# Tuning a minibinder against arsenate reductase

How does a small protein grip a surface where aromatic rings and prolines lie among charged side chains? Covering the greasy groups is favorable, but polar groups that lose their water need new partners. This site on arsenate reductase from Flammeovirga poses that problem to a helical minibinder of 88 residues.

Target sequence: MSLSITKRPVILYDSSCPKQSKFAKDVNLKIADLREIEVNACPISERLLVGILEKMRVKPSSVLINEKSPWYRCFSDDFNEMNDVVLVRTLVDFPSLLKTPIVILDEQVFVDPKEEYLPVEELAY

Starting binder: MSEENLEEILKDLVALRRLFYKAEEKGKGFGDMTPEERKKYKQKLDRIIELFADLKDDTKKEVLELLKSLAKSHPAFREIYERVKKLV

Co-folded model of the target and the binder:
Amino acid sequence: MSLSITKRPVILYDSSCPKQSKFAKDVNLKIADLREIEVNACPISERLLVGILEKMRVKPSSVLINEKSPWYRCFSDDFNEMNDVVLVRTLVDFPSLLKTPIVILDEQVFVDPKEEYLPVEELAY
Amino acid sequence: MSEENLEEILKDLVALRRLFYKAEEKGKGFGDMTPEERKKYKQKLDRIIELFADLKDDTKKEVLELLKSLAKSHPAFREIYERVKKLV
């Protein structure tokens, strides 16, 4: 019996971005029992990142990468060629490299979603 | 001016991170580095400190926040953060 990525719905977000903080509050109004994870407060769980990567396997890893991160240009490696162990450690060490917000709901991962793409009652009204 | 120094500092921090993880992969802690690895560490740290001193105040704050974040995930960067913080 496989377990879910997380037992609760989750949003990963960067509170230094007011737009993301607003989005996290809006999503919290629509999703019961939402776990809010501010990515700069504590290191992101490696288990959570592994779960995200497993669900995103059919897409290039670059869909998870924030090219506007100040760390982005410091890596010569192609993130699409990076193995999962290295990628997870990199994202834990440099959380701004992770594209945020990320919503995890019902075993689905939504990276930087627009409100109309979430499978909940519409958030944008 | 100071934007070039910022990028060089971050590249040096990534290089130091690579050095720390290489030691961990061999079953060593960061305190068990070889004399050659310690020399590379000191050279990189000295350059970071030199470049940091020449940054504009706003850029210094940015570097400190980035380094503080990195220190949360890896203890070896905590010492570097504290040393750089004392320069402000």

Each round mutates the template, meaning the best binder so far. All structures, and all verdicts on whether binding rises, falls or holds, are computed rather than measured.

## Round 1: glutamate 7 to aspartate, leucine 10 to methionine, leucine 66 to isoleucine, leucine 70 to tyrosine

Q: Binder Glu7 grazes target Arg73 and Cys74. Binder Leu10 in helix 1 and Leu66 in helix 3 cover target Pro70 and Trp71, while binder Leu70 meets target Asp93 and Phe94. Are these mutations harmful or helpful?

A: Very harmful, the prediction says. The variant has no reliable pose, so contacts cannot explain the loss. Reshaping three packed leucines may spoil the fit, but no single mutation can be blamed.

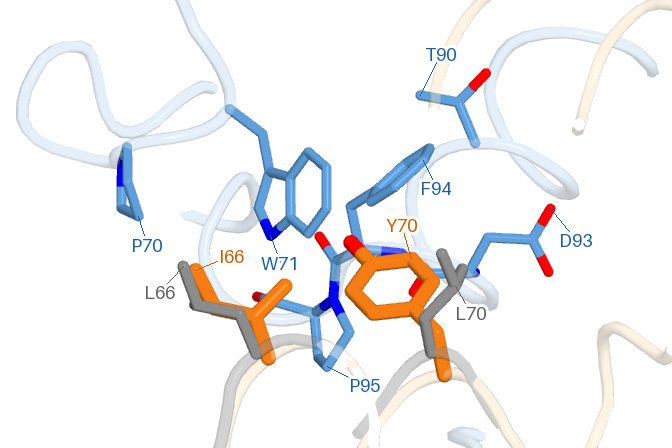
Leucine 70 to tyrosine and leucine 66 to isoleucine, overlaid on the earlier pose near target Pro70, Trp71, Asp93 and Phe94, with old side chains gray, new ones orange and target residues blue. Here and below, any dashes link polar atoms that lie close in one sampled model; the text follows the consensus of the predictions, so the two can differ.

## Round 2: arginine 17 to tryptophan

Q: In helix 1, binder Arg17 lies against target Asp93 and Phe94, forming a salt bridge with the aspartate. Claim: the tryptophan variant binds better. Agree or disagree?

A: Agree; predicted binding is far better, and this becomes the template. Trp17 nestles among target Phe75, Arg89, Thr90, Asp93 and Phe94 and hydrogen-bonds to Asp93. Its broad ring probably buries more surface while still offering the acid a partner.

Elsewhere, binder Arg18 and Glu24 gain salt bridges to target Asp78 and Arg89, respectively. Binder Tyr21 and Ser73 lose their hydrogen bonds to target Asp93, and the serine leaves target Val92.

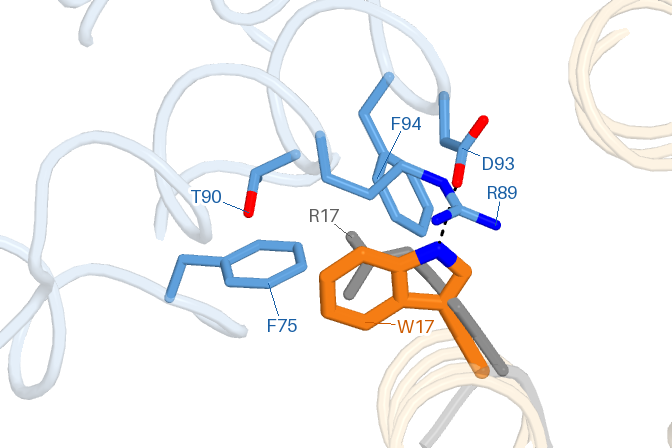
Arginine 17 to tryptophan, with target Phe75, Arg89, Thr90, Asp93 and Phe94.

## Round 3: tyrosine 21 to isoleucine

Q: Binder Tyr21, in helix 1, now rests on target Arg89. Should I expect isoleucine to leave binding intact, or change it?

A: Expect it to stay intact. Ile21 also leans on that arginine, so the contact seems not to need a ring. The template stays.

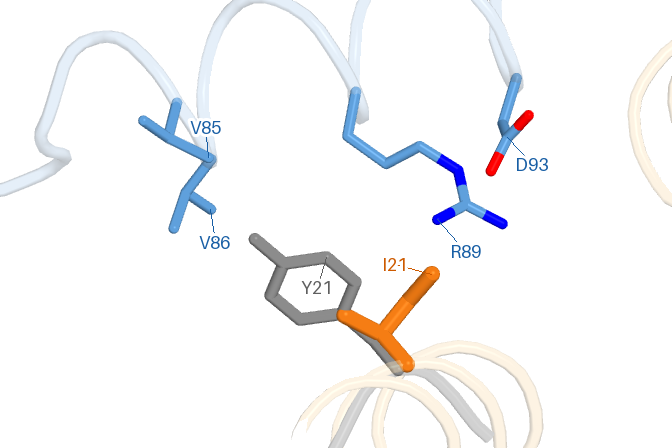
Tyrosine 21 to isoleucine, near target Val86 and Arg89.

## Round 4: serine 69 to isoleucine, serine 73 to arginine

Q: In helix 3, binder Ser69 just reaches target Pro95, and binder Ser73 touches target Asp93. In what direction, if any, would these mutations move binding?

A: Upward, as computed, and both enter the template. Ile69 packs against target Asn40 and Pro95. Binder Arg73 contacts target Pro43, Asp93 and Pro95 and hydrogen-bonds to the backbone of Val39 and Val92, although binder Lys72 loses its bond to target Asn40. The larger side chains plausibly fill spare room, but their contributions cannot be separated.

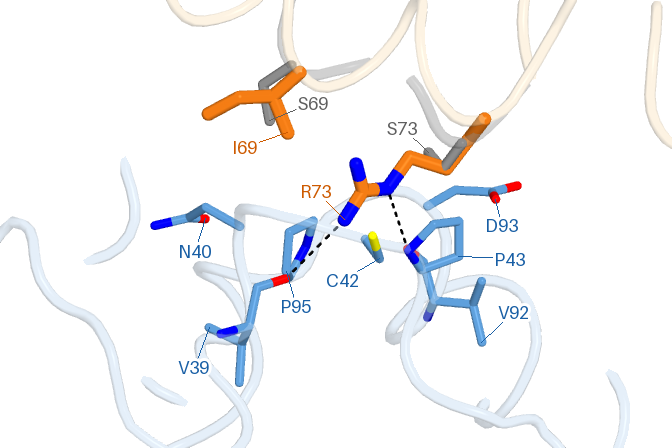
Serine 73 to arginine and serine 69 to isoleucine, with target Val39, Asn40, Val92 and Pro95.

## Round 5: leucine 6 to phenylalanine, lysine 22 to alanine, arginine 73 to serine, histidine 74 to asparagine

Q: Binder Leu6 and Lys22 have no steady target contacts, binder Arg73 has those just described, and the binder's loop residue His74 hydrogen-bonds to target Asp93. Is this set harmful or helpful?

A: Helpful, by prediction, and all four carry forward. Phe6 reaches target Pro70, while Ala22 finds no partner. The restored Ser73 sits against target Pro43 and Val92, hydrogen-bonding to Asp93 and the Val92 backbone. Asn74 both bonds to and packs against target Asp93, and binder Lys72 regains target Asn40. Compact polar residues may suit the aspartate's surroundings, though no mutation is isolated here.

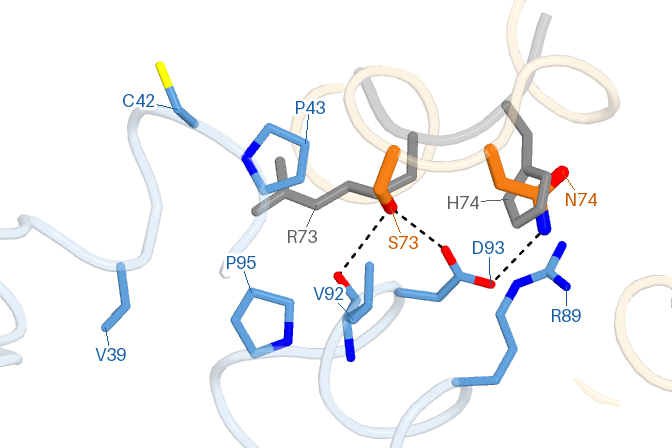
Arginine 73 to serine and histidine 74 to asparagine, with target Pro43, Val92 and Asp93.

## Round 6: glutamate 7 to aspartate, leucine 10 to phenylalanine, tyrosine 21 to lysine, glutamate 24 to aspartate

Q: Along binder helix 1, Glu7 pairs with target Arg73, Leu10 covers target Pro70 and Trp71, Tyr21 touches target Val86 and Arg89, and Glu24 pairs with that same Arg89. Claim: this variant beats the template. Agree or disagree?

A: Disagree; modelled binding is far worse, with no dependable pose to interpret. As in round 1, Asp7 arrives and Leu10 is replaced, so suspicion falls on both without settling on either.

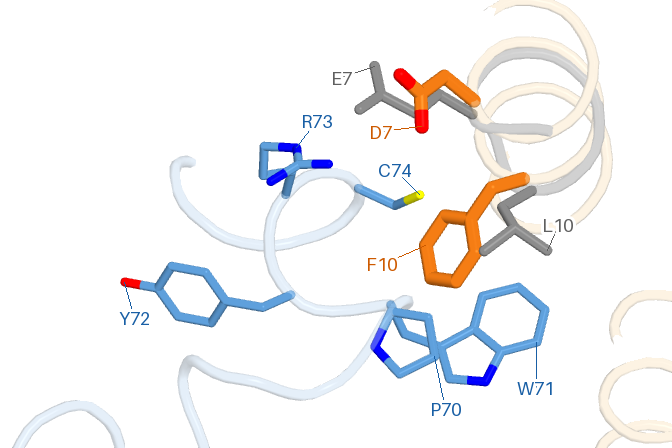
Leucine 10 to phenylalanine and glutamate 7 to aspartate, overlaid on the earlier pose near target Pro70, Trp71 and Arg73.

## Round 7: glutamate 7 to arginine, leucine 66 to lysine

Q: Binder Glu7 forms a salt bridge with target Arg73, and binder Leu66 covers target Pro70 and Trp71. Should I expect binding to hold or change?

A: Expect it to hold, so the template stands. Arg7 has no steady partner, suggesting the bridge is dispensable. Lys66 keeps leucine's contacts, probably through its hydrocarbon stem, and binder Lys72 picks up target Pro43.

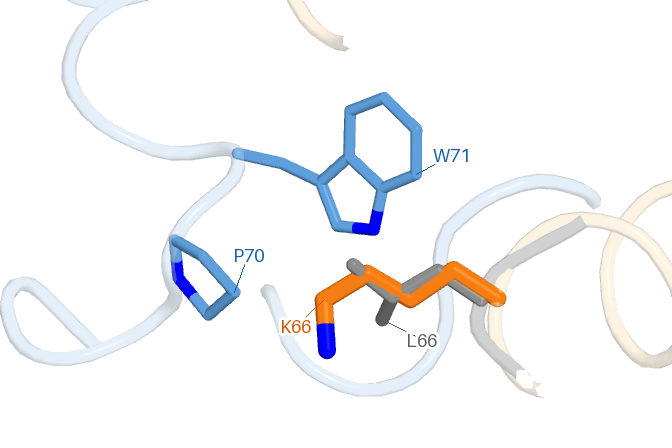
Leucine 66 to lysine, beside target Pro70 and Trp71.

## Round 8: tyrosine 21 to isoleucine, lysine 72 to asparagine

Q: Binder Tyr21 rests on target Val86 and Arg89, while binder Lys72, in helix 3, hydrogen-bonds to the target backbone at Asn40 and Ala41. Which way, if any, would binding move?

A: Predicted binding stays put, as does the template. Ile21 retains only target Arg89, and Asn72 merely skims the target loop. The lost contacts seem to contribute little.

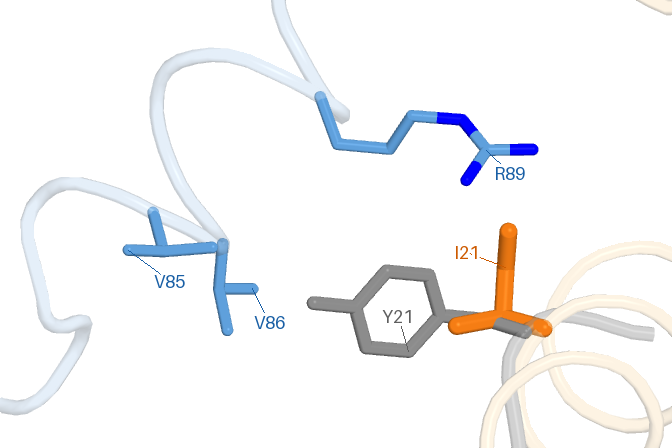
Tyrosine 21 to isoleucine, with target Val85, Val86 and Arg89.

## Round 9: serine 2 to aspartate, glutamate 7 to leucine, leucine 66 to glutamine, lysine 68 to glutamate

Q: Binder Ser2 and Lys68 lack steady target contacts, Glu7 pairs with target Arg73, and Leu66 covers target Pro70 and Trp71. Are these mutations harmful or helpful?

A: Neither, as computed, and none is kept. Leu7 trades the salt bridge for packing against the same arginine. Gln66 touches and hydrogen-bonds to target Trp71, and binder Arg18 gains a salt bridge to target Asp77. Binder Asp2 and Glu68 remain unengaged. The exchanges may simply balance.

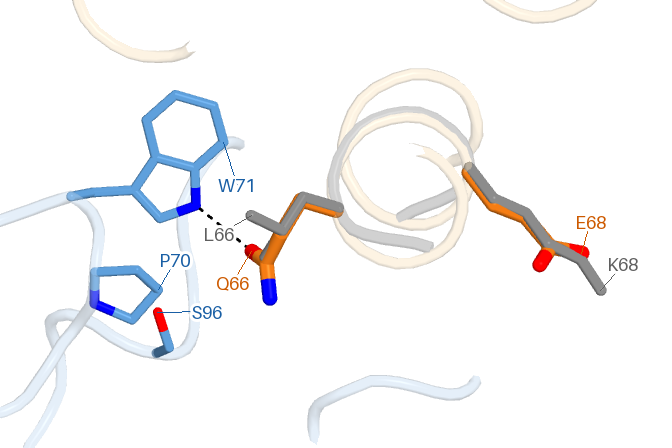
Leucine 66 to glutamine and lysine 68 to glutamate, with target Pro70, Trp71 and Ser96.

## Round 10: aspartate 54 to lysine, leucine 66 to glutamine

Q: Binder Asp54, in helix 2, has no steady target partner, while Leu66 meets target Pro70 and Trp71. Claim: this pair improves binding. Agree or disagree?

A: Disagree; the prediction is about equal, and the template remains. Lys54 stays out of contact. Gln66 again hydrogen-bonds to target Trp71, perhaps offsetting its lost contact with Pro70.

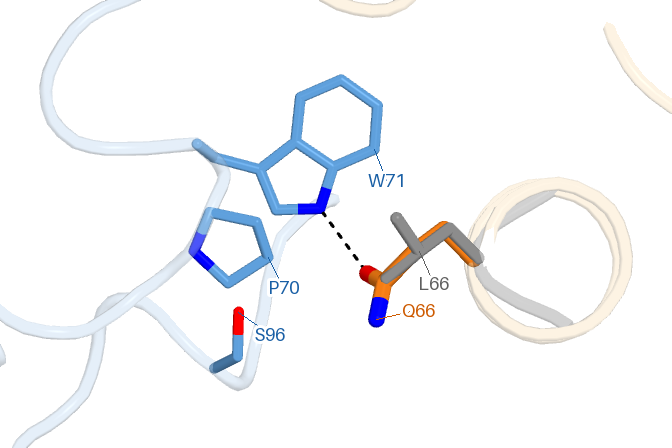
Leucine 66 to glutamine, near target Pro70 and Trp71.

## Round 11: glutamate 7 to leucine, tyrosine 21 to asparagine, lysine 44 to histidine, isoleucine 80 to valine

Q: Binder Glu7 pairs with target Arg73, and binder Tyr21 touches target Val86 and Arg89. Binder Lys44 and Ile80, in helices 2 and 4, lie outside the interface. Should I expect binding to stay intact?

A: Yes, it is predicted to, and nothing carries forward. Leu7 rests on target Arg73, Asn21 scarcely reaches target Arg89, and His44 and Val80 make no steady contact. Bulk at position 21 appears optional.

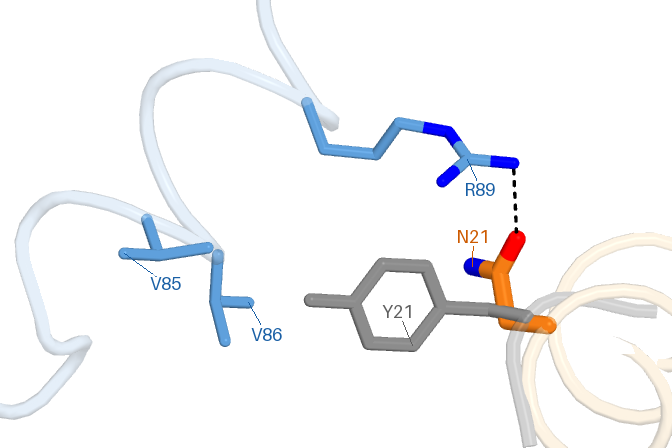
Tyrosine 21 to asparagine, near target Val86 and Arg89.

## Round 12: lysine 11 to proline, arginine 18 to tyrosine, isoleucine 69 to valine, lysine 72 to phenylalanine

Q: In binder helix 1, Lys11 brushes target Cys74, while Arg18 bonds to that cysteine's backbone and pairs with target Asp78. Binder Ile69 covers target Asn40 and Pro95, and binder Lys72 bonds to target Asn40 and Ala41. Where, if anywhere, would binding move?

A: Downward, by prediction, so the variant is dropped. Pro11 touches target Cys74, Tyr18 target Phe75, Val69 target Pro95, and Phe72 target Ala41. The old polar links vanish, and binder Phe6 and Asn74 lose packing too. Proline lacks the backbone hydrogen that a helix uses and may distort helix 1, but the accumulated losses could also be responsible.

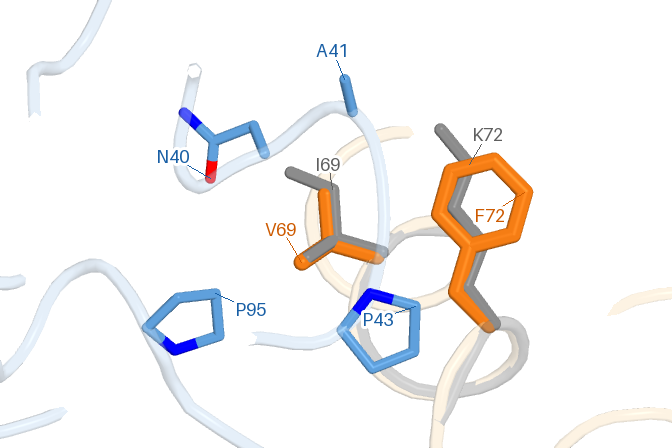
Lysine 72 to phenylalanine and isoleucine 69 to valine, with target Asn40, Ala41 and Pro95.

## Round 13: lysine 72 to leucine

Q: Binder Lys72 donates hydrogen bonds to the target backbone at Asn40 and Ala41. Is leucine harmful or helpful?

A: Neither, in the prediction, and lysine stays. Leu72 only grazes target Asn40, Ala41 and Pro43. Those hydrogen bonds may be worth little because water can replace them.

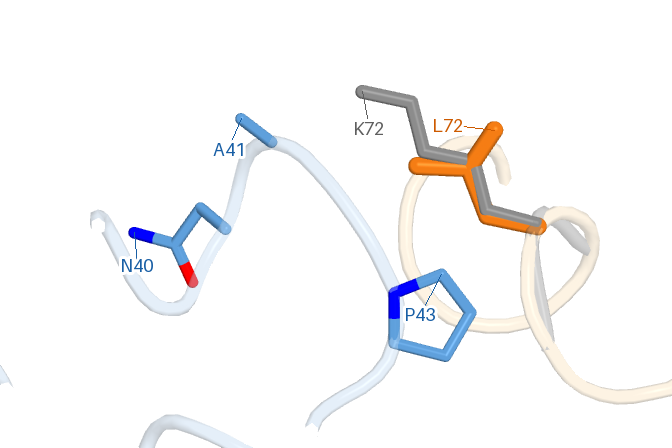
Lysine 72 to leucine, beside target Asn40, Ala41 and Pro43.

## Round 14: leucine 66 to asparagine

Q: Binder Leu66 lies across target Pro70 and Trp71. Claim: asparagine makes a better binder. Agree or disagree?

A: Disagree; computed binding is about equal, so leucine remains. Asn66 touches and hydrogen-bonds to target Trp71, much as glutamine does. This position seems to be an edge where polar and greasy residues both fit.

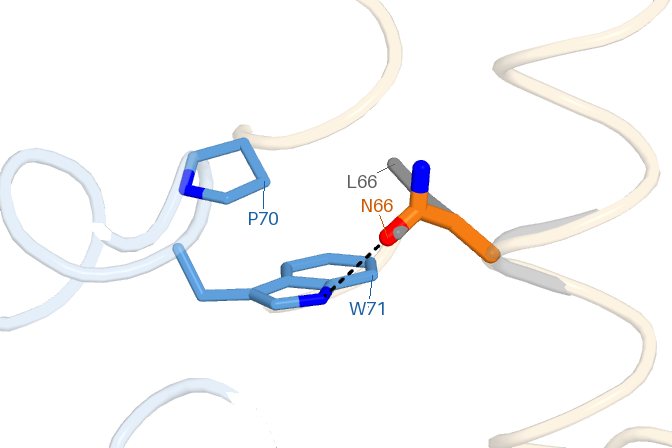
Leucine 66 to asparagine, with target Pro70 and Trp71.

## Round 15: phenylalanine 6 to arginine, arginine 18 to glutamate

Q: Binder Phe6 rests on target Pro70, and binder Arg18 links to target Cys74 and Asp78. Should I expect binding to hold or change?

A: Expect it to hold; neither mutation is adopted. Arg6 hardly reaches the proline, while Glu18 hydrogen-bonds to the side chain and backbone of target Ser76. That new partner may cushion the charge reversal. Binder Ser73 also gains packing against target Asp93.

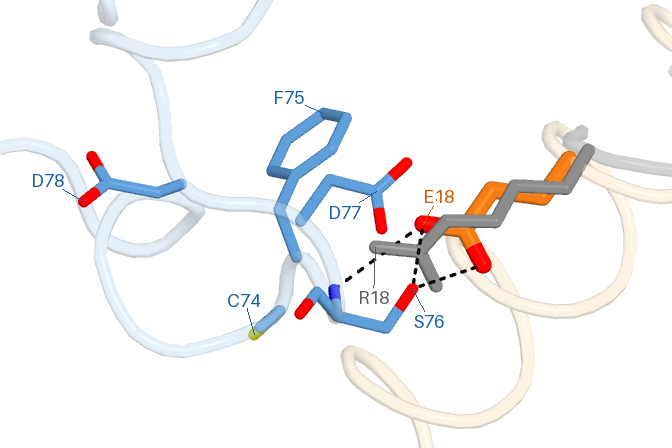
Arginine 18 to glutamate, near target Cys74, Ser76 and Asp78.

## Round 16: lysine 42 to aspartate, leucine 66 to glutamine

Q: Binder Lys42, in helix 2, makes no steady target contact, and Leu66 covers target Pro70 and Trp71. In what direction, if any, would binding move?

A: In none, as modelled, leaving the template unchanged. Gln66 repeats its bond to target Trp71, and binder Arg18 adds contact with target Phe75. Asp42 remains outside the interface, where charge presumably matters little.

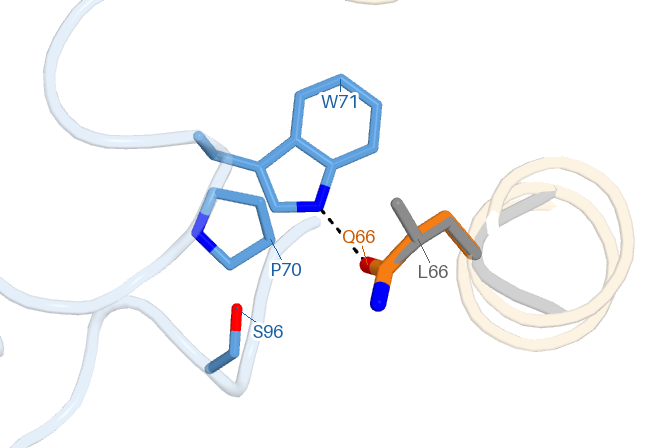
Leucine 66 to glutamine, with target Pro70, Trp71 and Ser96.

## Round 17: glutamate 24 to arginine, serine 73 to alanine

Q: Binder Glu24 pairs with target Arg89. Binder Ser73 touches target Pro43 and hydrogen-bonds to Val92 and Asp93. Is replacing both harmful or helpful?

A: Neither, by prediction, so the template stands. Arg24 puts a like charge near target Arg89, and binder Lys72 loses its bond to target Asn40. Ala73 still fits against target Pro43 and Val92, and its backbone bonds to Arg89. That fit may suffice, though the contacts do not explain why the repulsion costs so little.

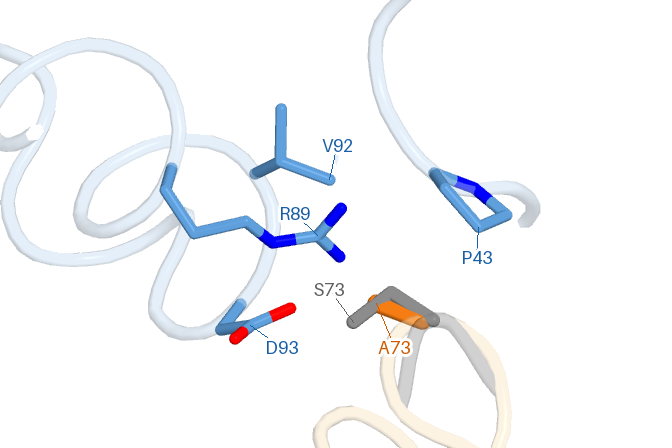
Serine 73 to alanine, with target Pro43, Arg89, Val92 and Asp93.

## Round 18: phenylalanine 6 to leucine

Q: Binder Phe6, early in helix 1, touches target Pro70. Claim: restoring leucine improves binding. Agree or disagree?

A: Disagree; predicted binding is about equal, and phenylalanine stays. Leu6 loses the contact at no evident cost, suggesting that the gain in round 5 comes from the other mutations.

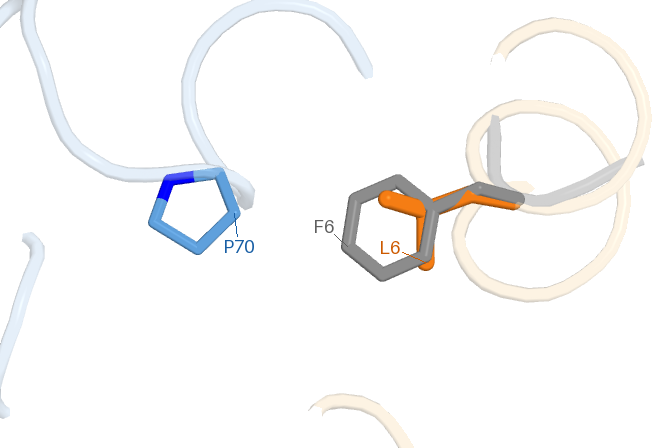
Phenylalanine 6 to leucine, beside target Pro70.

## The resulting design

The best design comes from round 5 and is predicted to bind far better than the start. It carries leucine 6 to phenylalanine, arginine 17 to tryptophan, lysine 22 to alanine, serine 69 to isoleucine and histidine 74 to asparagine.

Final binder: MSEENFEEILKDLVALWRLFYAAEEKGKGFGDMTPEERKKYKQKLDRIIELFADLKDDTKKEVLELLKILAKSNPAFREIYERVKKLV

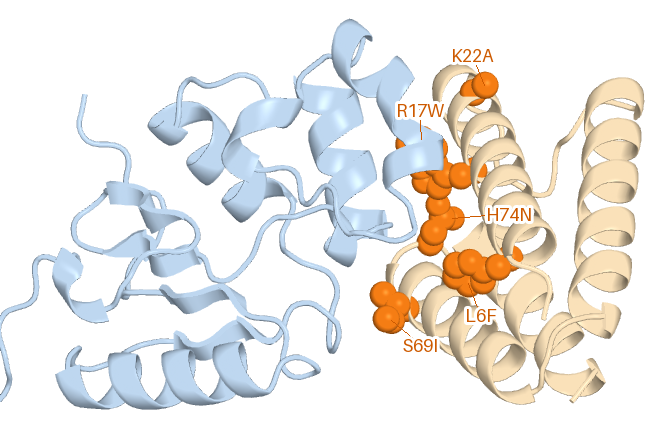
The final complex, with the target pale blue, the binder pale orange and side chains that differ from the start as orange spheres.

## What this target wants

Above all, the predictions favor tryptophan at binder position 17, where one ring system can meet target Phe75 and Phe94 and hydrogen-bond to Asp93. Around it, binder Leu10, Leu13, Val14 and Leu70 supply nonpolar packing across the target's Trp71 and Phe94 region. They also favor isoleucine at 69 against target Pro95, and compact residues at 73 and 74 near target Val92 and Asp93, though that evidence comes from combined mutations.

Binder positions 6, 18, 21, 24, 66 and 72 accept quite different side chains with little predicted change, and position 7 accepts leucine or arginine, so their individual salt bridges and hydrogen bonds look secondary. The predictions disfavor combinations that replace Leu10 while introducing Asp7, and the set that puts proline into helix 1. They favor keeping that helix regular, its leucines in place and its tryptophan against the target's aromatic patch.